Fitting a minibinder to a greasy and acidic surface on a sigma factor

A protein surface that puts aromatic rings next to a cluster of carboxylates asks two things of a binder. The rings offer a nonpolar patch to cover, while the acids need hydrogen bonds or positive charges to replace any water they lose. One small fold has to supply both kinds of chemistry at the right spacing. The target here, an RNA polymerase sigma factor from Bacteroidota or possibly one domain of it, presents such a site on its helices.

Target sequence: MTFTEAFEAYHQQAFRLAYRILGSREEAEDAVQDVFLTIWRLWGKYDQKRNFKSWMMKILVNRCIDRLRHQKNLFFDTTENPGTVKTTIARESTPDQVLENQQLADYVKSLSALLPPKQKVVFVLRDLENYEMEEIAILTGMPMNIIKQHLYLARKFIRERMRKQ

Starting binder, 63 residues: DDEYEEIIKEVEKRMKTNKVDSSLYPPILYYAARAYKYRGMSKEAVLEAVDKLIKIIKEIKEQ

In silico complex, binder last:
């Protein structure tokens, strides 16, 4: 498989996952481009016996964690809902309607944006993208007990915020 | 869209002039197309972003 064939086969999957993690089309497109430049640079060292998708997704997940850390540092001294944009979105949607229809998934995604980076990534992979726990461990490099702790904390945070609605 | 076609032709010209590896043409063109069509970037902004990518690629090749 050539680099160009790998790009054609996998860039859309990479974008969809990056978008679910980062929540911004611009950030997701930049992350995918950075991932494929990294893969291109390393292509001569890529072992064709290795699963390409697993290798690419590991690079992507680590890049997304790094990008989320930059976002969190920008909002360190603010509330969980920084800026008027999120307030405006909440004002345009009624809480009951969001909880009672297909907009519930969008509300859960907005709450997941408030999670610490590693908790957000594990929550997205497990609860939104249905990755198996063993695969999450491979992609993130986290021990299984740490993944379970992050899931517990993420689910607790989201459940508590939904009860206040 | 005439402006879109101008952007694609200009991106291709810059990649050729800078001797960018042909395996990178699809990802660079894809990025430029989405920057224009879905991010609403101006022609000048798209070309500036592509120039930055080309500089990064050249630096990688010179390592």
């Amino acid at each position: 498989m050539t680099f160009t064939e790998a790009f054609e086969a996998y860039h859309q999957q990479a974008f969809r996952l990056a978008y679910r993690i980062l929540g911004s089309r611009e950030e997701a497109e930049d992350a995918v481009q950075d991932v494929f430049l990294t893969i291109w640079r390393l292509w001569g060292k890529y072992d064709q016996k290795r699963n390409f998708k697993s290798w690419m997704m590991k690079i992507l997940v680590n890049r997304c964690i790094d990008r989320l850390r930059h976002q969190k540092n920008l909002f360190f001294d603010t509330t969980e809902n920084p800026g008027t944009v999120k307030t405006t979105i909440a004002r345009e949607s009624t809480p009951d309607q969001v909880l009672e229809n297909q907009q519930l998934a969008d509300y859960v995604k907005s709450l997941s944006a408030l999670l610490p980076p590693k908790q957000k990534v594990v929550f997205v992979l497990r609860d939104l993208e249905n990755y198996e726990m063993e695969e999450i461990a491979i992609l993130t490099g986290m021990p299984m007990n740490i993944i379970k702790q992050h899931l517990y904390l993420a689910r607790k945070f989201i459940r508590e915020r939904m009860r206040k609605q | 869209d005439d402006e879109y076609e101008e952007i694609i032709k200009e991106v291709e010209k810059r990649m050729k002039t800078n001797k960018v590896d042909s395996s990178l043409y699809p990802p660079i063109l894809y990025y430029a197309a989405r920057a224009y069509k879905y991010r609403g970037m101006s022609k000048e902004a798209v070309l500036e972003a592509v120039d930055k990518l080309i500089k990064i690629i050249k630096e990688i090749k010179e390592q």

Nothing here is measured in a laboratory: the structures are computed, and each effect is judged from the predicted interface.

The target's nonpolar patch includes F3, F7, L37 and W40, and its acidic cluster comprises E26, E29 and D30, with R25 and Q33 nearby. The binder meets them with its second and third helices and the loop leading into helix 2. Each mutation is made in the binder and compared with the current lead, the best design so far, which at first is the starting sequence.

L24F is expected to weaken binding greatly. The binder's L24, early in helix 2, rests against the target's F3 and W40, and with phenylalanine the complex has no reliable predicted arrangement. Both side chains are nonpolar, so the likely difficulty is fitting a broad, rigid ring where a branched leucine sat.

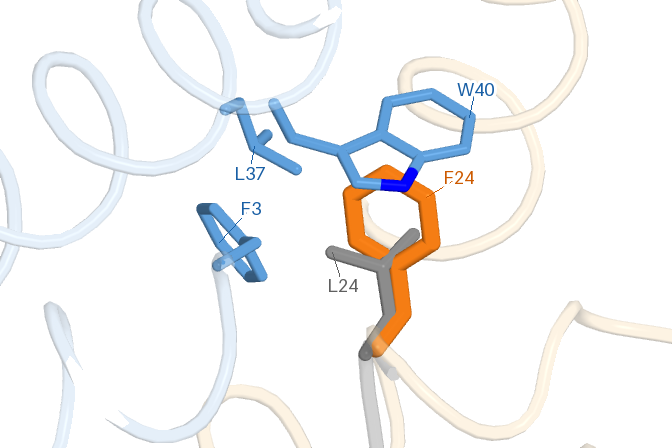
L24F is laid onto the earlier design's pose, with the old side chain in gray, the new one in orange and the target's F3, L37 and W40 in blue. The close-ups each come from a single predicted structure, whose polar contacts are dashed; some don't hold up in repeat predictions, and the text doesn't count them.

Binding after R34W is predicted to be much weaker. R34, in the binder's helix 2, lies along the target's E29 and forms a salt bridge with it, although it also sits near the like charge of the target's R25. Tryptophan removes the repulsion and the attraction together while adding bulk, and the variant cannot be placed with confidence. The salt bridge may be worth more than the repulsion costs.

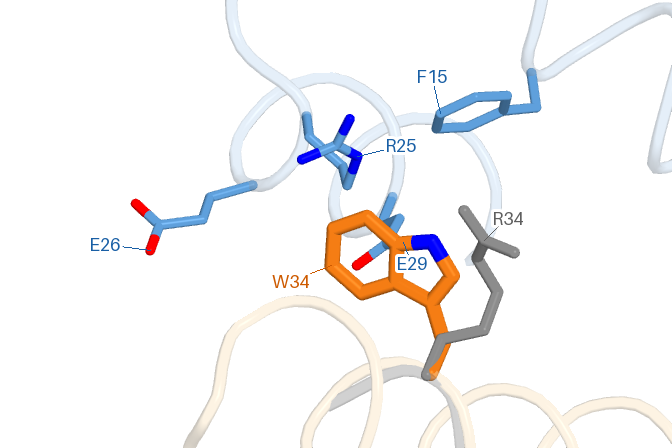
R34W is superimposed on the earlier pose, near the target's F15, R25, E26 and E29.

R39N seems to diminish predicted affinity sharply. From helix 2, the binder's R39 touches the target's E26 and E29 and pairs its charge with E29 and D30. Asparagine is neutral and much shorter, so it probably cannot serve this acidic cluster, and no dependable binding mode emerges.

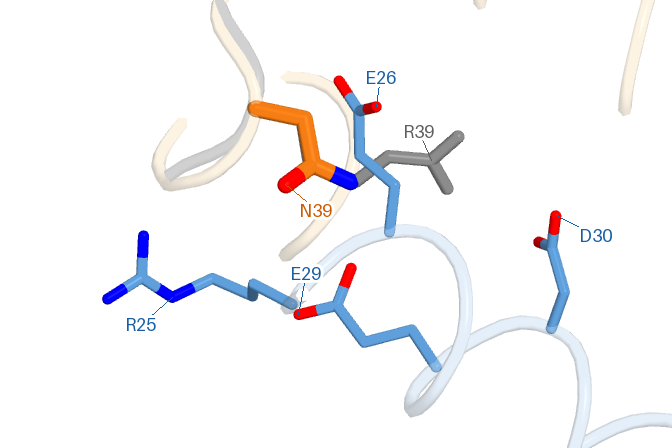
R39N is overlaid on the earlier pose, beside the target's R25, E26, E29 and D30.

S23G is expected to weaken binding. Near the start of helix 2, the binder's S23 makes hydrogen bonds to the target's T4, through the backbone, and to W40. Glycine keeps the first and loses the second. The binder's D21 picks up a hydrogen bond to W40, but this apparently does not make up for the serine, and glycine may also loosen the helix.

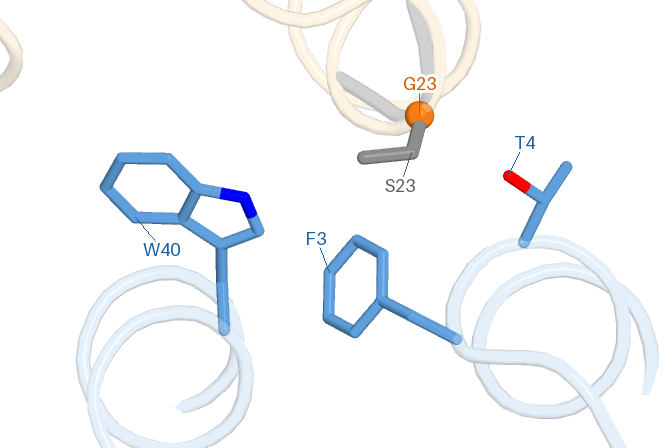
S23G is shown with the target's F3, T4 and W40.

Binding after I57L is computed to be far weaker. I57, in the binder's helix 3, covers the target's L37 and W40, whereas the leucine variant leaves the docking uncertain. The two residues are isomers that branch at different carbons, which suggests that shape matters here as well as greasiness.

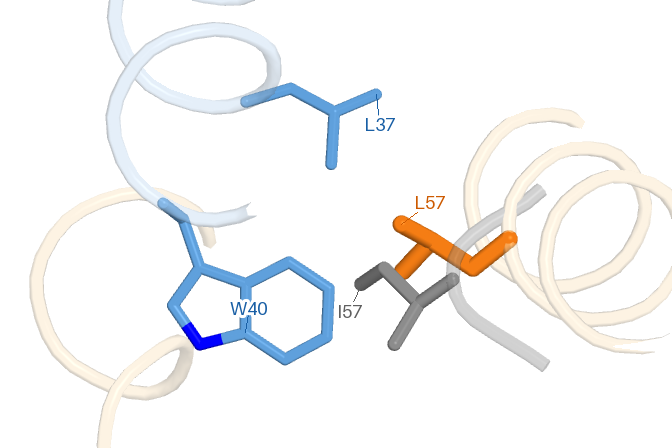
I57L appears next to the target's L37 and W40.

P27A seems to cut predicted affinity severely. The binder's P27 sits in helix 2 against the target's F7. Alanine suits a helix well but offers less nonpolar surface than the proline ring, and the model finds no convincing pose. Thinner coverage of F7 is a plausible cause.

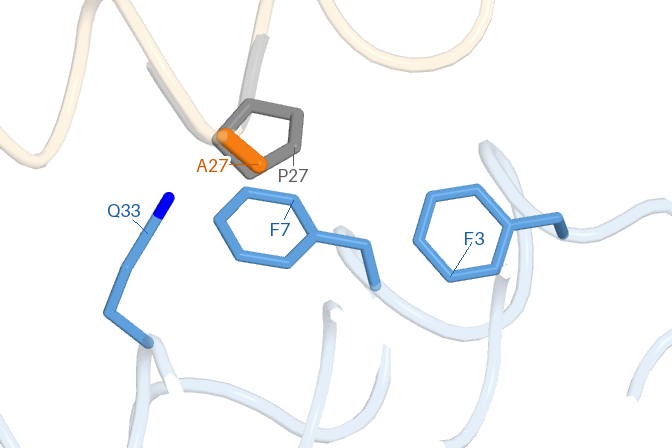
P27A is placed on the earlier design's pose, with the target's F3, F7 and Q33.

Y31F is expected to weaken binding by a large margin. In the middle of helix 2, the binder's Y31 leans on the target's Q33 and hydrogen bonds to D30. Phenylalanine lacks only the hydroxyl, yet the complex is no longer confidently modelled. In this starting arrangement, the bond to D30 may help fix the binder's position.

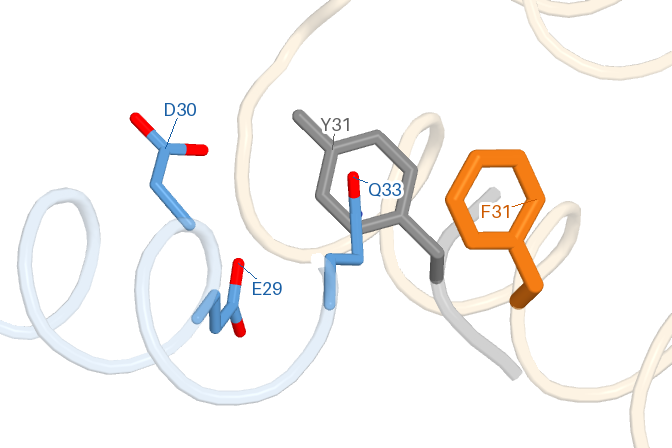
Y31F is drawn with the target's E29, D30 and Q33.

Binding after D21G is predicted to be much weaker. The binder's D21 lies in the loop just before helix 2 and touches the target's W40. Glycine removes that side chain and frees the backbone, and the pose becomes uncertain. An aspartate in such a place can stabilize the first turn of a helix, so its role may be partly structural.

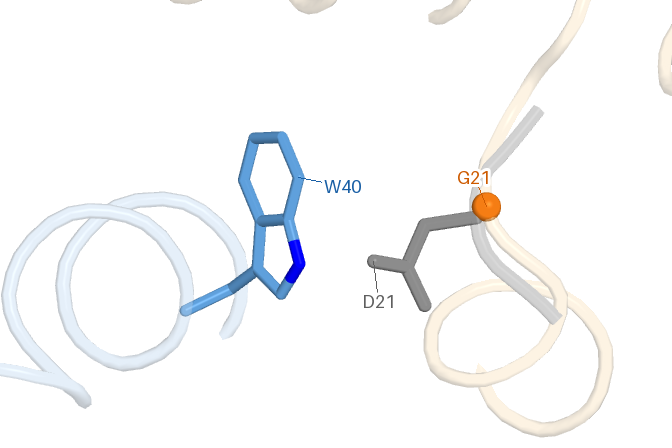
D21G is seen beside the target's W40.

R39K seems to diminish predicted affinity. Lysine preserves the positive charge with which the binder's R39 engages the target's E29 and D30, but the variant has no trustworthy pose. Charge alone appears insufficient. Arginine reaches farther, and its flat guanidinium group can share hydrogen bonds between neighboring carboxylates more readily than a single amine.

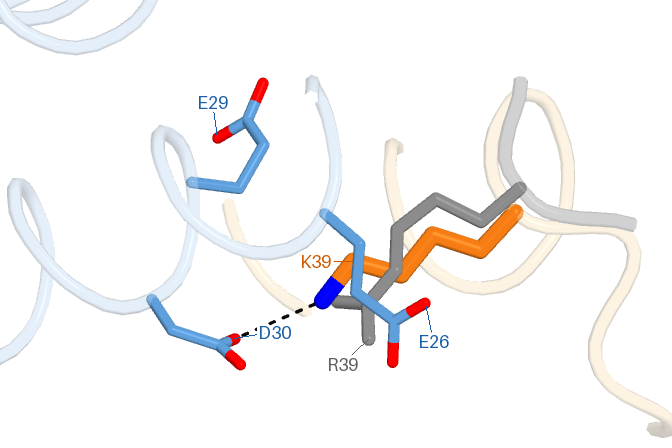
R39K is shown near the target's E26, E29 and D30.

D21F is expected to weaken binding greatly. A ring in the binder's loop could in principle stack on the target's W40, which the aspartate already touches, but no well-defined complex results. Since both removing and enlarging this side chain fare badly, the loop may depend on the small, polar aspartate itself.

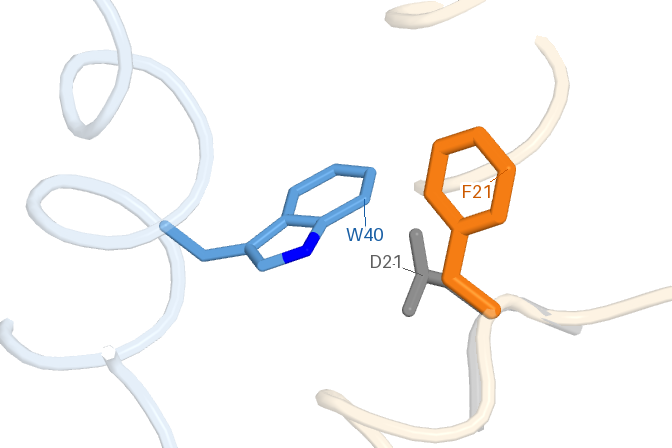
D21F is pictured with the target's W40.

Binding after P27L is predicted to be stronger, and this variant becomes the current lead. Leucine keeps proline's contact with the target's F7, while the surrounding interface shifts. The binder's P26 moves from the target's F7 to T4. The binder's Y31 gives up its bond to D30, gains contact with F7 and hydrogen bonds to the backbone of Q33, and the binder's R39 stops resting against E29. Leucine offers more nonpolar surface than proline or alanine, which may let helix 2 seat better on the aromatic patch.

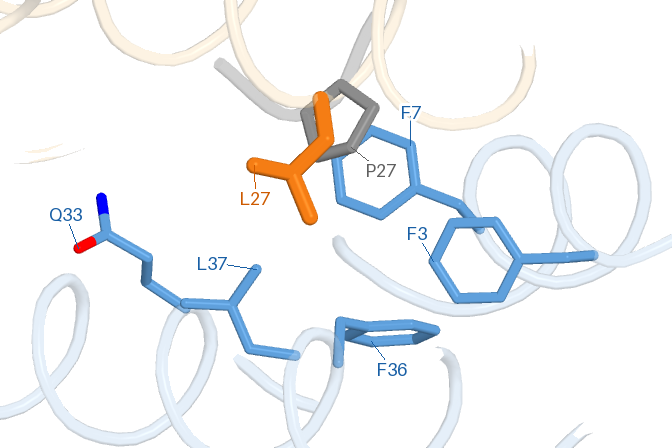
P27L is shown among the target's F3, F7, Q33, F36 and L37.

P26T seems to enhance predicted affinity, and it joins P27L in the current lead. The binder's P26 touches only the target's T4, whereas threonine reaches T4, F7 and E8. Next door, the binder's L27 now also meets the target's F3. Threonine's methyl and hydroxyl suit this border between nonpolar and polar surface, and replacing proline may relax the helix as well.

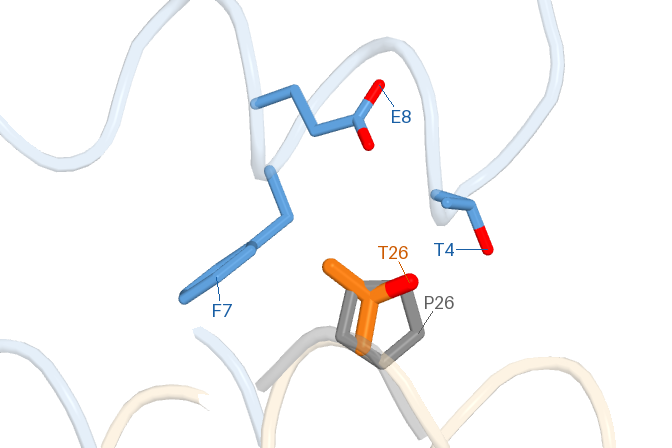
P26T is drawn with the target's T4, F7 and E8.

L27F is expected to leave binding about as it is, so leucine stays. The binder's L27 covers the target's F3 and F7. Phenylalanine keeps F7 but trades F3 for Q33, F36 and L37. There is evidently room for a ring, although touching a wider area brings no clear advantage.

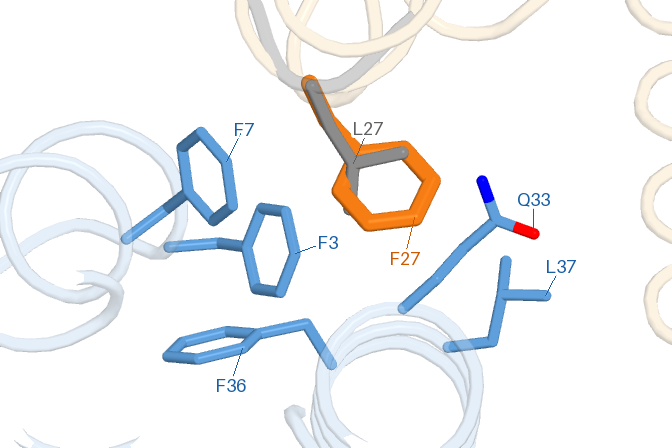
L27F appears among the target's F3, F7, Q33, F36 and L37.

Binding after A35Y is computed to be stronger, and the current lead now carries P26T+P27L+A35Y. Alanine at this position in the binder's helix 2 has no consistent contact with the target. Tyrosine is long enough to hydrogen bond to the target's Q33, and the binder's Y31 gains contact with E29. These additions apparently outweigh the renewed closeness of two positive charges, the binder's R34 and the target's R25.

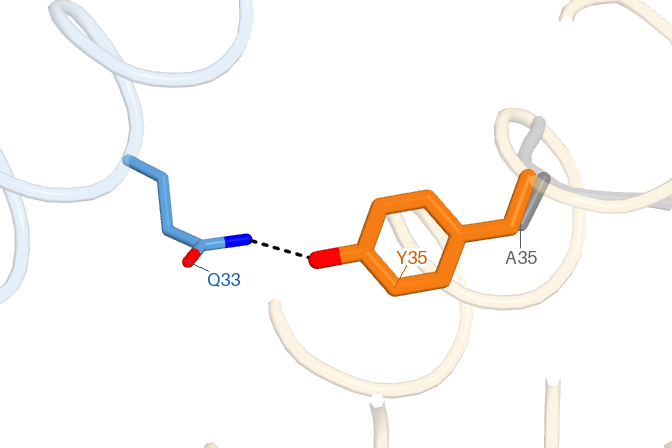
A35Y is shown with the target's Q33.

Y31F, made in this new background, seems to leave predicted affinity essentially intact, and the current lead keeps tyrosine. The binder's Y31 now lies against the target's F7, E29 and Q33 and bonds to the backbone of Q33. Phenylalanine loses that bond but retains the packing and adds V32, while the binder's L27 reaches the target's F36. The same mutation was very costly when the hydroxyl was paired with D30. The ring now appears to do most of the work, which shows how a mutation's effect can depend on its neighbors.

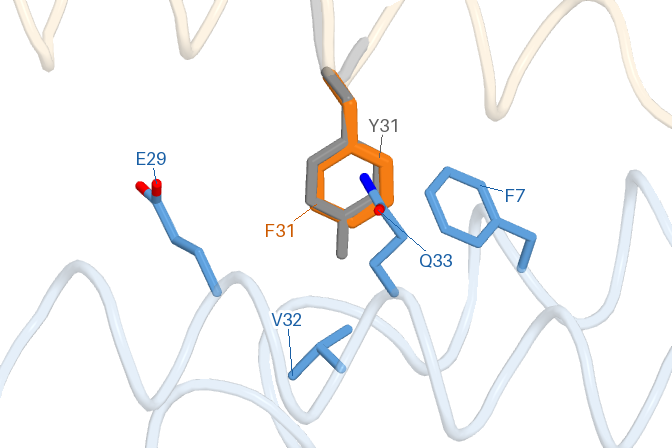
Y31F is pictured with the target's F7, E29, V32 and Q33.

S22P is expected to leave binding much as it is, and it is not carried forward. Neither serine nor proline at the start of the binder's helix 2 makes a lasting contact with the target. Proline is often tolerated in a helix's first turn, which fits the lack of effect.

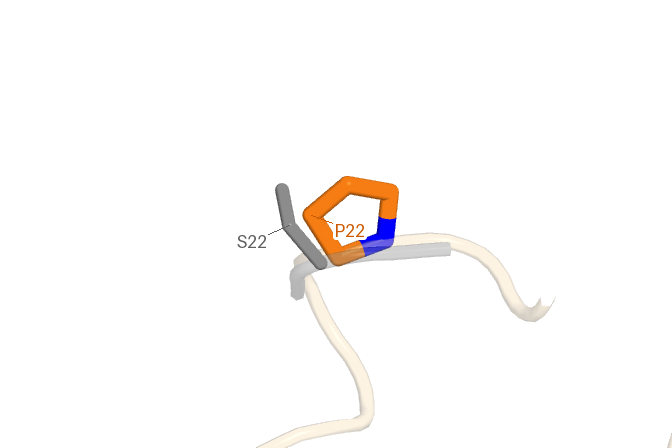
S22P is shown on the binder, with no target residue close enough to draw.

Binding after D21Y is predicted to be far weaker. Tyrosine in the binder's loop touches the target's W40 just as aspartate does, so the contacts do not explain the loss. Together with the glycine and phenylalanine variants, it hints that aspartate helps shape the loop and the start of the helix.

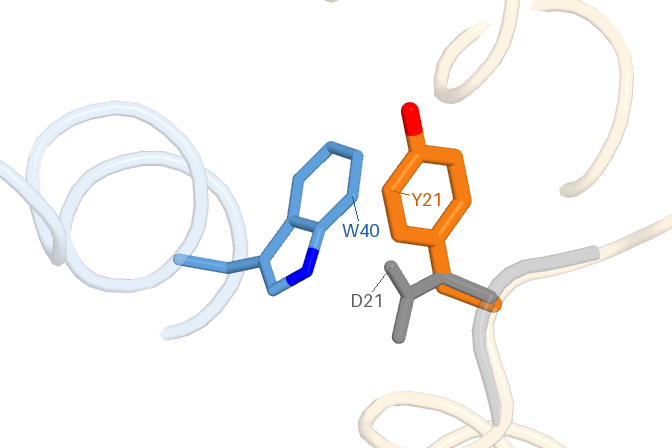
D21Y is drawn beside the target's W40.

R39Q seems to diminish predicted affinity. In the current lead, the binder's R39 lies against the target's E26, hydrogen bonds to its backbone and forms salt bridges with E29 and D30. Glutamine only grazes E29. New contacts from the binder's T26 to the target's T4, and from L27 to the target's L37, do not compensate. The asparagine, lysine and glutamine variants together suggest a need for arginine's charge and geometry combined.

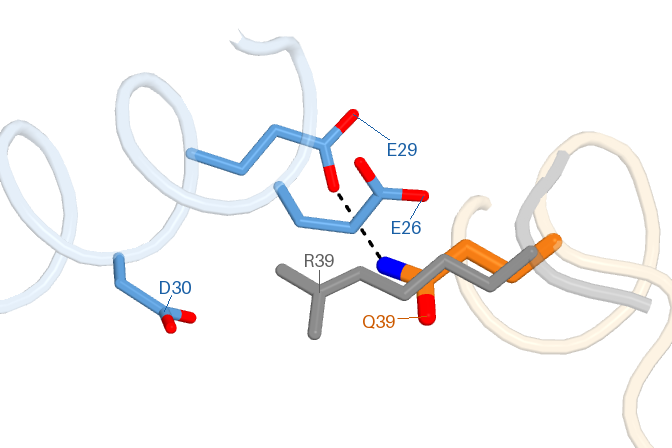
R39Q is seen with the target's E26, E29 and D30.

Y35L is expected to weaken binding greatly. Leucine cannot make the hydrogen bond from the binder's Y35 to the target's Q33, and it only brushes E29. The binder's Y31 also loses its contacts with F7 and E29 and its bond to the backbone of Q33, although the binder's L27 gains the target's F36. Y35 may therefore both engage this polar surface and hold Y31 in place.

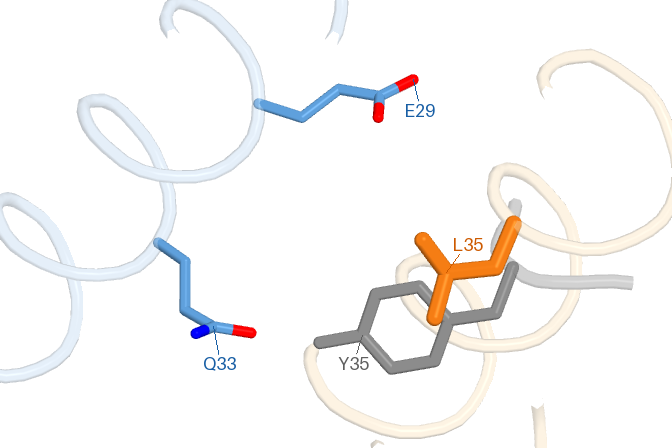
Y35L is shown near the target's E29 and Q33.

The best design overall is P26T+P27L+A35Y. It has a confidently modelled interface and is predicted to bind far better than the starting design.

Final sequence: DDEYEEIIKEVEKRMKTNKVDSSLYTLILYYAARYYKYRGMSKEAVLEAVDKLIKIIKEIKEQ

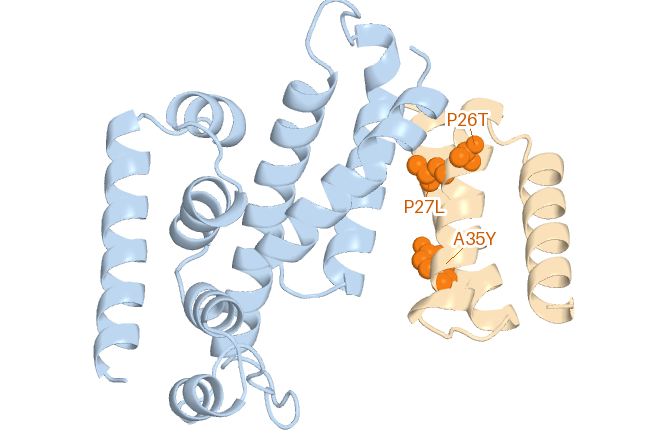
The whole final complex is shown with the target in pale blue, the binder in pale orange and the side chains that differ from the start as orange spheres.

Over the target's F3, F7, L37 and W40, the predictions favor closely fitted nonpolar side chains: leucine at binder position 24, isoleucine at 57, and leucine or phenylalanine at 27. Threonine is preferred to proline at 26. The binder's Y30, L53 and I60 also contribute packing, but are not tested by mutation. At the edge of this patch, the predictions favor serine at 23, which hydrogen bonds to the target's W40, and aspartate at 21.

Around the target's Q33, they favor tyrosine at binder position 35 and an aromatic ring at 31, whose hydroxyl is dispensable in the improved design. Facing the acidic cluster, they favor arginine at both 34 and 39. The changes to avoid are a ring at 24, leucine at 57 or 35, alanine at 27, glycine at 21 or 23, aromatic residues at 21, tryptophan at 34, and lysine or a neutral amide at 39. Even a conservative substitution can be costly in these predictions when shape or reach is what holds the contact.